# Substitutions in a minibinder against RNA 2',3'-cyclic phosphodiesterase

The target is RNA 2',3'-cyclic phosphodiesterase from Actinomycetes.

Target sequence: MVHSIELVFDPDTEAAIRRIWDELAAAGIPSQAPASRPHVTLAVADHIDSEVDELLRPVAATLPLSCEVGAAVLFGRANVVFARLVVPTTELLTLQAQVHRLCLPHLTPAPMSNSLPGHWTAHVTLARRVGGSQLGRALRIAGRPAQLAGGFTGLRRWEGNKRLEHPIG

Starting binder: MDKKIELALKIMDQLGIPYIIIDLETGDLYAIIKLDNGKVVKVYLPAVNDDDDKVKISVKIEDLN

Predicted structure:
Amino acid sequence: MVHSIELVFDPDTEAAIRRIWDELAAAGIPSQAPASRPHVTLAVADHIDSEVDELLRPVAATLPLSCEVGAAVLFGRANVVFARLVVPTTELLTLQAQVHRLCLPHLTPAPMSNSLPGHWTAHVTLARRVGGSQLGRALRIAGRPAQLAGGFTGLRRWEGNKRLEHPIG
Amino acid sequence: MDKKIELALKIMDQLGIPYIIIDLETGDLYAIIKLDNGKVVKVYLPAVNDDDDKVKISVKIEDLN
Repeated sequence: MVHSIELVFDPDTEAAIRRIWDELAAAGIPSQAPASRPHVTLAVADHIDSEVDELLRPVAATLPLSCEVGAAVLFGRANVVFARLVVPTTELLTLQAQVHRLCLPHLTPAPMSNSLPGHWTAHVTLARRVGGSQLGRALRIAGRPAQLAGGFTGLRRWEGNKRLEHPIG
Repeated sequence: MDKKIELALKIMDQLGIPYIIIDLETGDLYAIIKLDNGKVVKVYLPAVNDDDDKVKISVKIEDLN
């Protein structure tokens, strides 16, 4: 289990994503229901020092930030992860870069290449270990609506090993 | 659509690209890759032959922002 810095959505967007999670589960697809909350991961490590909570208060103060959930993305080969992309606006990319810069000395170990500014892909995960025969049905469920407009209203540090949320801001 | 997605996953696996993006408005399947010359391009797979006699892979280059 890892620690992460995450954006969370406005209540309406969160509810829309939870509905997708529930529909996937009802269809027998290994959805994220009942995960803690729909989120976009900004930074991840085995451990993140609690000092980041104060360091990130100015970043949290720039919220809310509008978001648009768009295209589907399938990761993996045998164990397909189904996610939706979040439109990488200048504001979102700048926010992720700020989080990375401020958190970097407090991440153990140093972040992987896909977490570095310029290499980071904004996404929200919907399902894991999706089977090949389930892909079309998963797409039909998880791809609706084709676009979902909303906002990021919260920033949090997630202690995955303790399942503990630390709101920031 | 299941068979198209499965074929695309297989082709991308053979190319060493471990993901597929699906445009939910067009149904297009693609990946974003960085070429040796530094260009970042959108690669659409699988390409459809107009005559339907064979499947071919084509590169449609689209600069990203």

All structures and outcomes here come from computation, not from binding measurements.

## Round 1

The binder's second strand gets I to Q at position 33 and K to Q at position 34. Neither original residue has a steady target contact. Predicted binding is greatly improved, and both substitutions are kept.

Q34 now rests against target G118, while Q33 makes no lasting contact. In the binder's first helix, D2, L9 and M12 pick up target R140, L135 and R77, respectively. Removing a positive charge may suit this arginine-rich target, but the two substitutions cannot be credited separately.

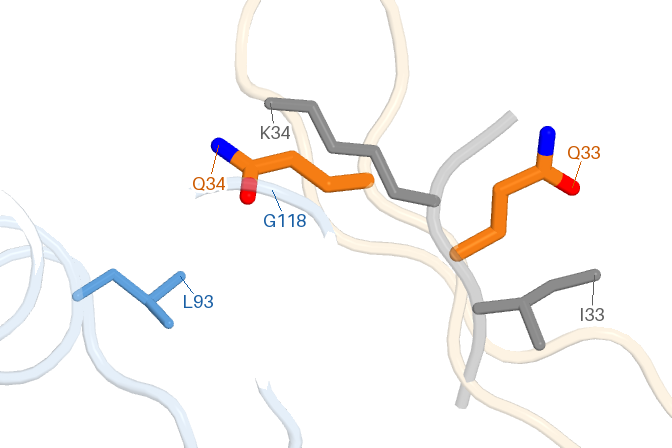
I to Q at position 33 and K to Q at position 34, with old side chains gray, new ones orange, and target L93 and G118 blue. Here and below, any dashes link polar atoms that lie close in one sampled model; a bond that most other predictions lack is treated as absent in the text.

## Round 2

E to Y at position 25 changes a binder loop residue that only grazes target A146 and Q147. The variant is predicted to bind far more weakly than the best design so far and is dropped.

Y25 finds no steady partner, and binder I32 loses target L85 and P88. The ring may fit poorly here, or the lost negative charge may matter.

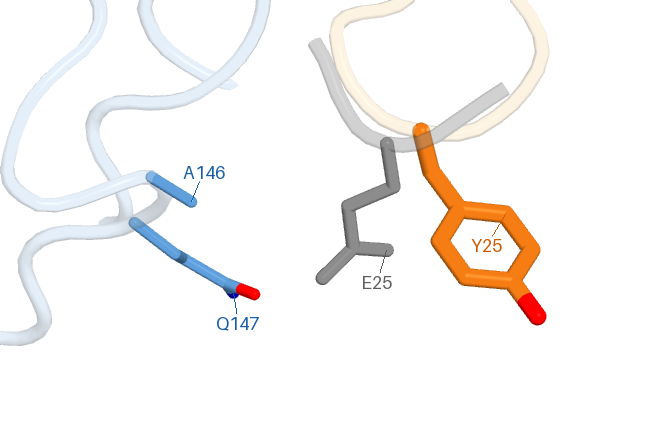
E to Y at position 25, beside target A146 and Q147.

## Round 3

This round pairs Y to L at position 19 with L to P at position 24. Y19, in the binder's first strand, lies against target V73 and F75, while L24, in the following loop, nestles among target A71, R84, G143 and A146. Predicted affinity decreases sharply, so neither is kept.

L19 retains both partners, but P24 trades leucine's packing for a backbone hydrogen bond to target R144. The backbone bond from binder P18 to target G76 also goes. Proline probably leaves the pocket unfilled, though the change at 19 may contribute.

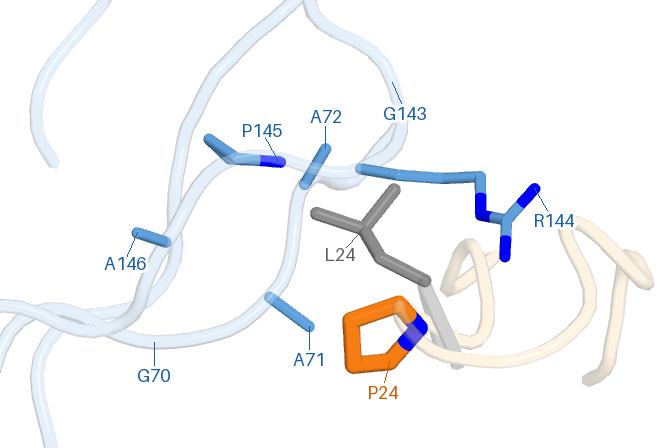
L to P at position 24, with target A71, G143, R144 and A146.

## Round 4

Next come D to M at position 13 and I to F at position 20. The binder's helical D13 forms a salt bridge with target R77, and I20 meets target L74 through both backbone and side chain. The pair is predicted to be strongly deleterious and is discarded.

M13 still touches R77 but cannot pair with its charge. F20 keeps both interactions with L74, while binder M12 and I32 lose contacts. The missing salt bridge and crowding by the ring are both plausible causes.

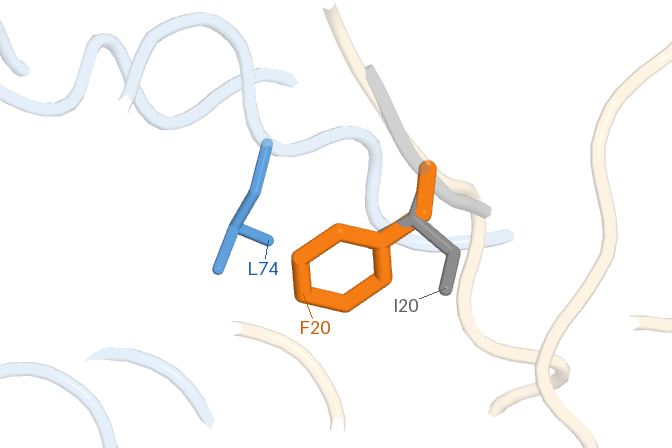
I to F at position 20, next to target L74.

## Round 5

The substitutions are Q to R at position 34 and V to I at position 41. Binder Q34 touches target G118, and V41, in the third strand, has no steady partner. Predicted binding is much reduced, and the round 1 design stays.

R34 merely brushes target H119, I41 remains off the interface, and binder I32 lets go of target L85 and P88. A positive charge at 34 again looks unwelcome, although an effect of I41 cannot be excluded.

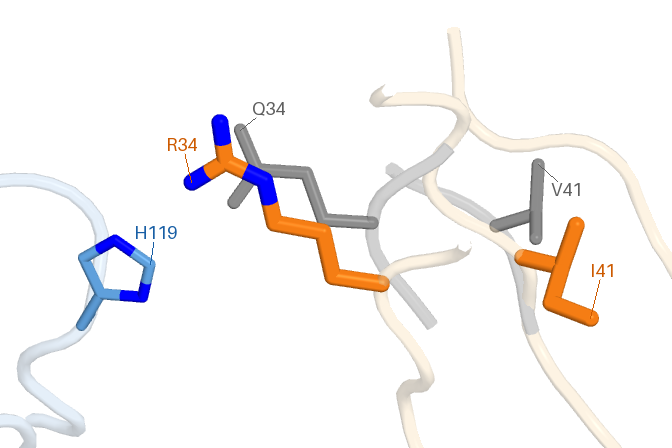
Q to R at position 34 and V to I at position 41, with target H119.

## Round 6

Both ends of the binder change: M to Y at position 1 and N to L at position 65. M1 leans on target L139, and N65 just reaches target P88. Predicted binding is essentially unchanged, so neither is adopted.

Y1 keeps L139 and adds target R140, while L65 lies against target P88 and T89. Chain ends are often mobile, which may be why the extra packing earns so little.

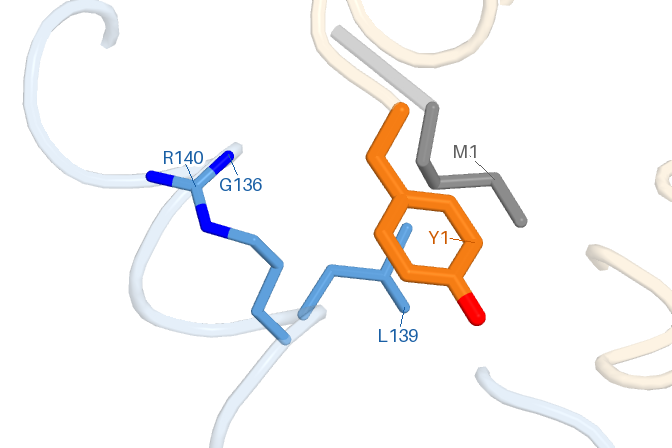
M to Y at position 1, near target G136, L139 and R140.

## Round 7

I to R at position 20 comes with L to F at position 64. Binder I20 pairs with the target strand at L74, and L64, near the C-terminus, touches target P88. The variant is predicted to bind far worse and is set aside.

No reliable binding arrangement emerges, so its contacts are unknown. Placing a charge against hydrophobic L74 is a likely problem, but the pair does not isolate it.

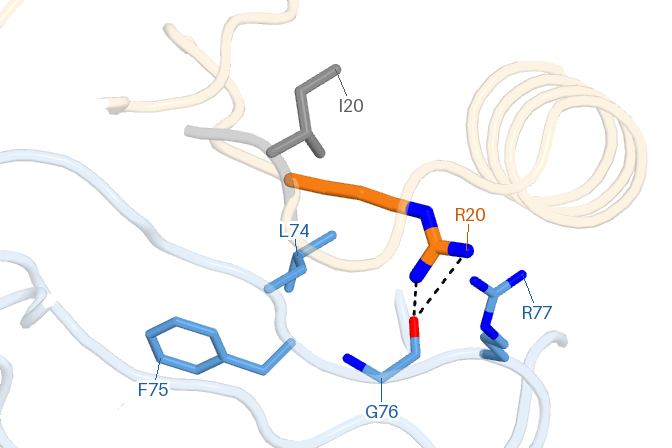
I to R at position 20, with target L74 through R77.

## Round 8

A to P at position 47 alters a residue in the binder's third strand that makes no steady target contact. Predicted affinity decreases, and alanine stays.

P47 has no partner either, yet the first helix shifts its contacts: binder I5 and L9 lose target L139 and L135, and D2 exchanges its salt bridge with target R140 for packing on target G132 and S133. Proline lacks a backbone NH and may distort the sheet supporting that helix.

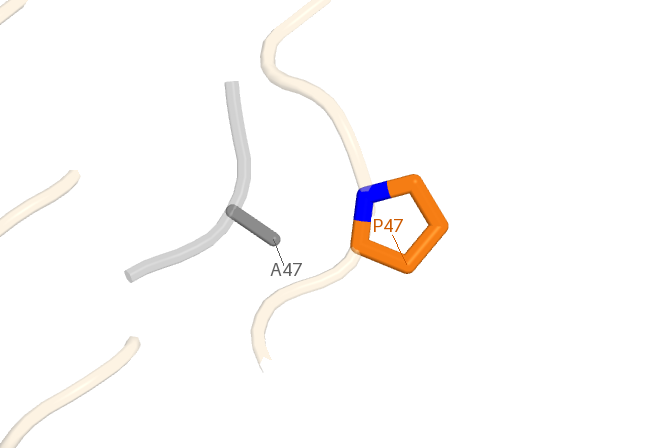
A to P at position 47, with no target residue close enough to draw.

## Round 9

Here the binder takes A to M at position 8 and E to Q at position 25. A8, in the first helix, lightly touches target L74, and E25 skims target A146 and Q147. Predicted binding is greatly reduced, so both are dropped.

The binder cannot be placed with confidence. Methionine may overfill a small space, and, as in round 2, position 25 loses its negative charge. Either could matter.

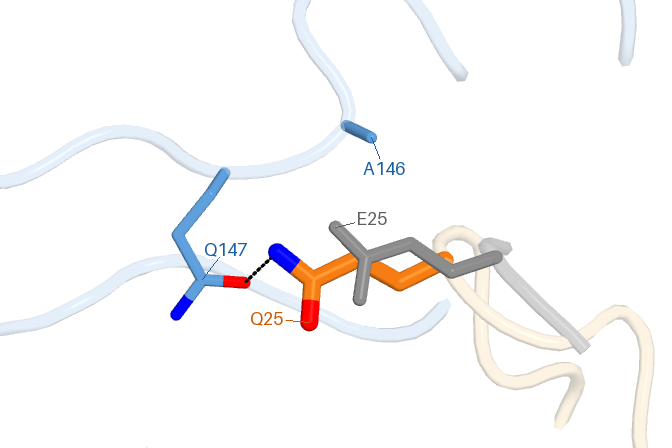
E to Q at position 25, beside target A146 and Q147.

## Round 10

A to K at position 31 and V to T at position 48 affect the binder's second and third strands, at sites with no steady target contact. This design is predicted to bind more tightly and becomes the best design so far.

Neither new side chain engages the target. Binder M12 gains target G76, while I32 loses target P88. These small shifts do not explain the improvement.

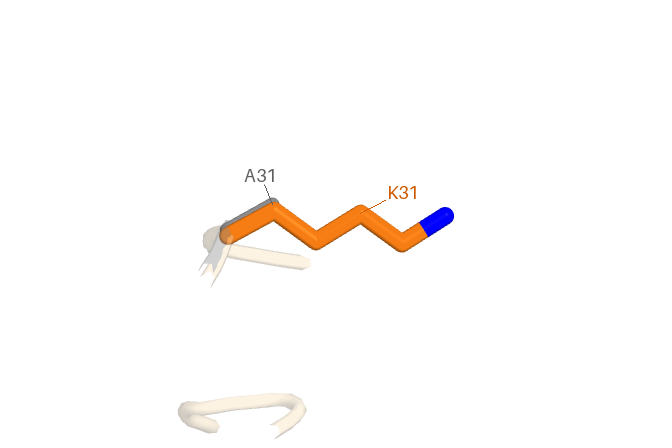
A to K at position 31, with no target residue within drawing range.

## Round 11

This round combines Y to F at position 19 and L to R at position 24. Binder Y19 contacts target V73 and F75, and L24 sits among target A71, A72, R84, G143 and A146. Predicted affinity decreases steeply, and the round 10 design is retained.

F19 keeps its partners and adds target T121. R24 gives up the pocket and hydrogen bonds to the backbone of target P145. Arginine is the likelier culprit, being poorly suited to a mostly nonpolar site bordered by another arginine.

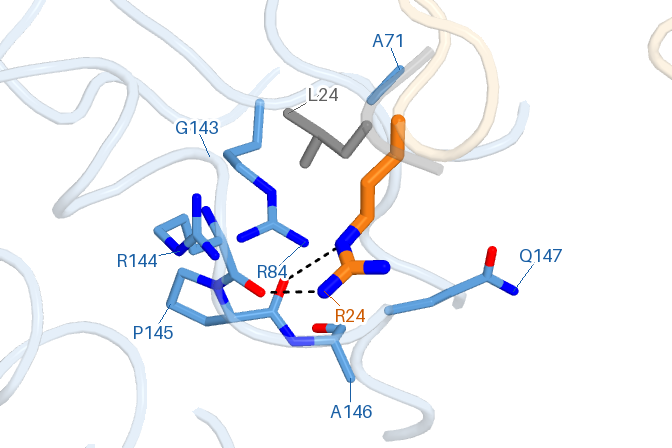
L to R at position 24, with target A71, R84, G143, P145 and A146.

## Round 12

Q to D at position 34 changes the binder strand residue resting on target G118. The substitution is predicted to be neutral, and glutamine stays.

D34 makes the same contact. The site appears to accept either a neutral or an acidic polar residue, which fits the idea that avoiding lysine or arginine matters more than having glutamine itself.

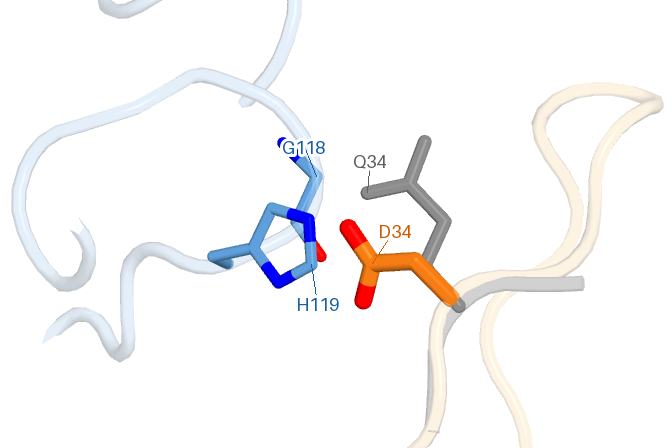
Q to D at position 34, near target G118 and H119.

## Round 13

The binder receives I to Q at position 21 and L to V at position 24. I21, in the first strand, packs against target V73 and L85, while L24 occupies its pocket around target A71 and A146. The result is predicted to bind much more weakly and is not kept.

Q21 retains its neighbors and adds target A71, but V24 instead meets target L139, G143 and R144. Binder M12 and I20 lose packing. Valine may be too short for the pocket, and glutamine too polar for its surroundings.

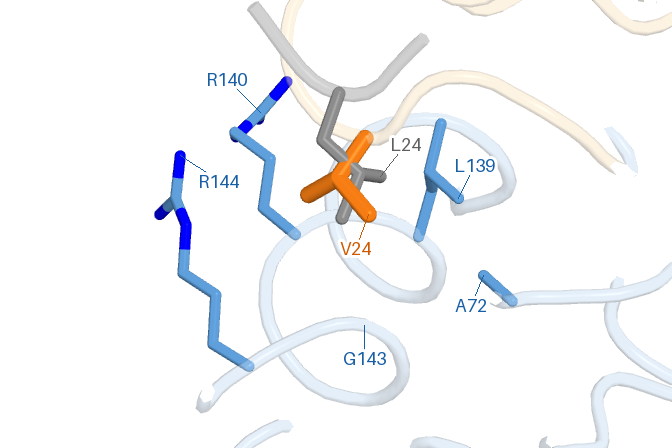
L to V at position 24, with target A72, L139, G143 and R144.

## Round 14

P to I at position 46 replaces a proline in the binder's third strand that has no steady target contact. Predicted binding is improved, making this the best design so far.

I46 also stays off the target, but binder I32 regains target P88. Isoleucine favors strands far more than proline does, so a more regular sheet may position the interface better. Round 8, which puts proline next door, points the same way.

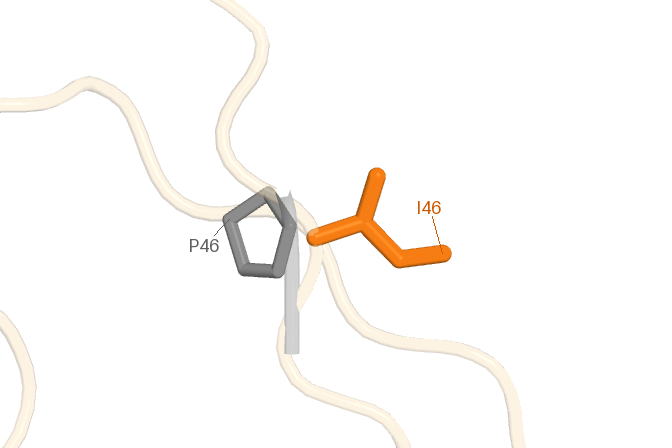
P to I at position 46, with no target residue near enough to show.

## Round 15

L to Y at position 64 changes the binder loop residue lying on target P88. Predicted affinity stays about the same, so leucine remains.

Y64 spreads across target L85, V87 and P88, while binder L24 loses a contact with target L139. There seems to be room for a ring at this edge, but no net reward.

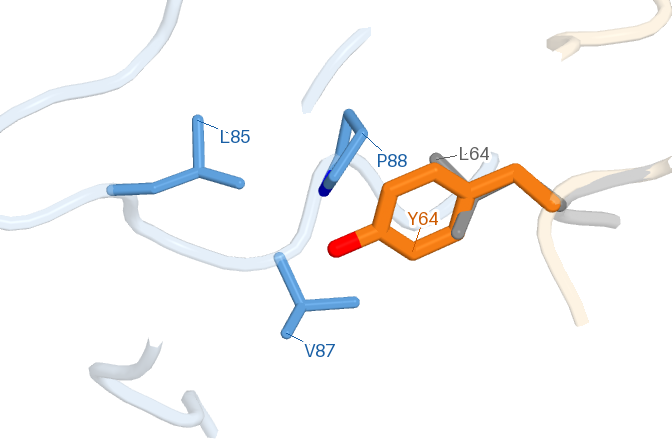
L to Y at position 64, with target L85, V87 and P88.

## Round 16

L to W at position 9 is paired with I to L at position 20. The binder's helical L9 touches target L135, and I20 both packs and hydrogen bonds with target L74. Together they are predicted to be deleterious, and neither is carried forward.

W9 reaches target R77 and G132 as well as L135, but binder M12 loses R77. L20 preserves the backbone bond without the packing. Tryptophan may displace M12, and leucine's different branching may fit L74 less well.

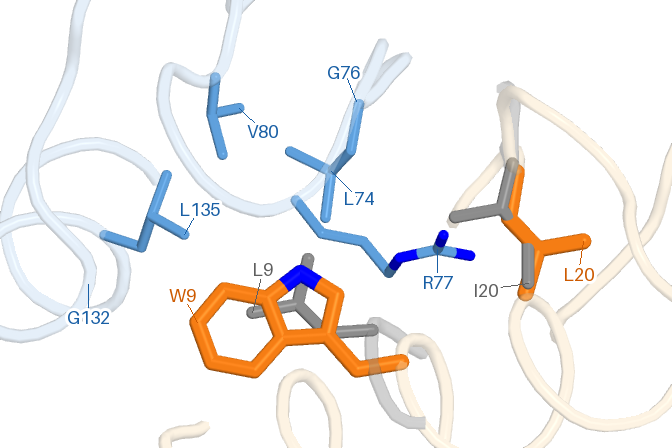
L to W at position 9 and I to L at position 20, with target L74, R77, G132 and L135.

## Round 17

D to E at position 2 lengthens an acidic side chain at the start of the binder's first helix, where D2 only grazes target G136. Predicted binding is effectively unchanged, and aspartate is retained.

E2 packs against G136 and forms a salt bridge with target R140. That ion pair is probably exposed to water, where such interactions often add little.

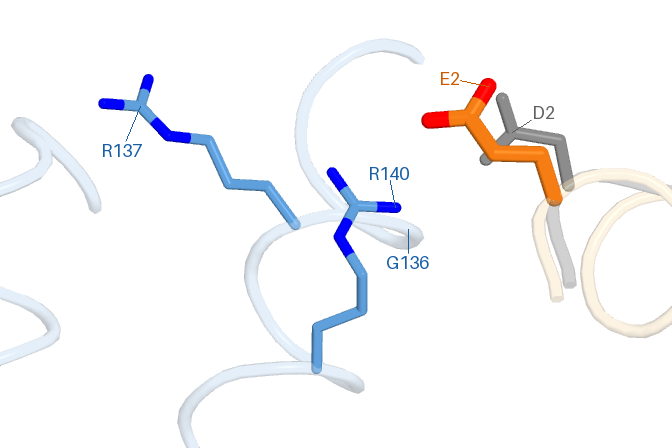
D to E at position 2, near target G136, R137 and R140.

## Round 18

The substitutions are D to L at position 2 and I to K at position 21. Binder D2 brushes target G136, while I21 covers target V73 and L85. The variant is predicted to bind much worse and is discarded.

Its placement is too uncertain to assign contacts. A lysine against that hydrophobic pair is probably costly, though removing the acid at position 2 may also count.

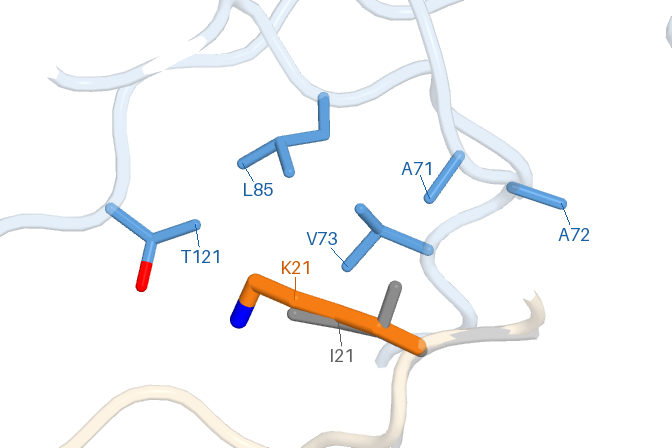
I to K at position 21, with target A71, V73, L85 and T121.

## Round 19

I to E at position 22 accompanies L to K at position 24. I22, in the binder's first strand, shares a backbone hydrogen bond with target A72 and packs against target L74. L24 touches target A71, R84, L139, G143 and A146. Predicted affinity decreases greatly, so neither is kept.

There is no dependable pose to inspect. Both substitutions put charges where hydrophobic side chains pack, and the cost of stripping water from them is a plausible explanation.

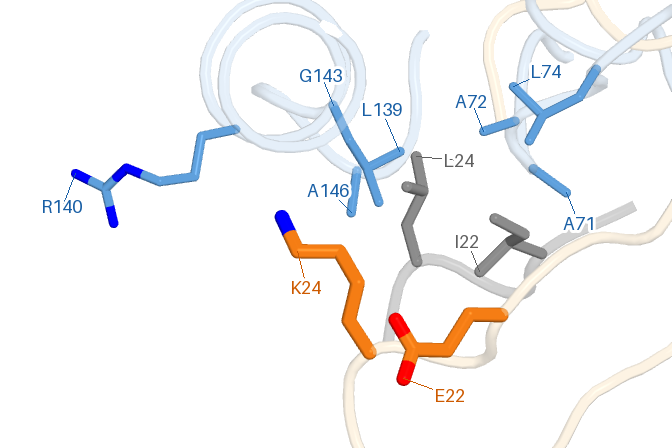
I to E at position 22 and L to K at position 24, with target A71, A72, L74, L139, G143 and A146.

## What the predictions favor

The best design overall comes from round 14 and is predicted to bind far better than the starting binder. It carries K31, Q33, Q34, I46 and T48.

Final binder: MDKKIELALKIMDQLGIPYIIIDLETGDLYKIQQLDNGKVVKVYLIATNDDDDKVKISVKIEDLN

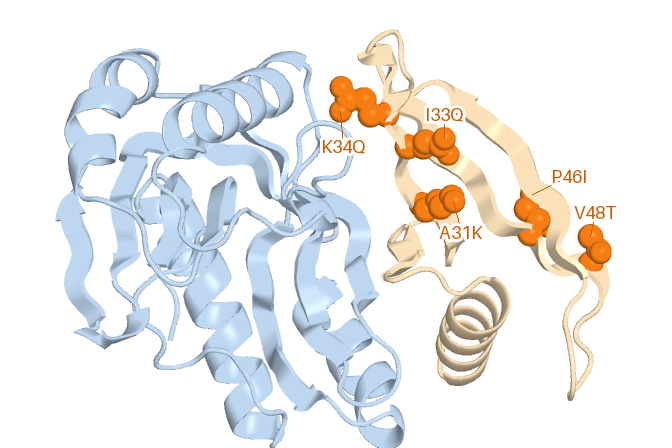
The final complex, with the target pale blue, the binder pale orange, and side chains that differ from the start as orange spheres.

The predictions favor a binder that pairs a strand with the target's, its P18, I20 and I22 backbones bonding to target G76, L74 and A72. Hydrophobic side chains line this pairing: binder Y19 on target V73 and F75, I20 and I22 on target L74, and I21 on target V73 and L85. Leucine at binder position 24 fills the adjoining pocket. Every variant altering positions 19 to 22 or 24 is predicted to bind worse, although each carries two substitutions.

In the binder's first helix and N-terminus, the modelled interface uses aliphatic M1, I5 and L9 against target L135 and L139, with M12 and acidic D13 at target R77. Hydrophobic I32 and L64 on the binder cover the patch around target P88. Position 34 accepts glutamine or aspartate, and glutamate is best left at 25.

The predictions argue against charges in the hydrophobic contacts, a basic residue at 34, and proline in the third strand. Extra contacts near the chain ends bring no clear gain. The favorable rounds leave the central contact residues intact and mostly change positions off the interface, which suggests that the supporting sheet deserves attention too.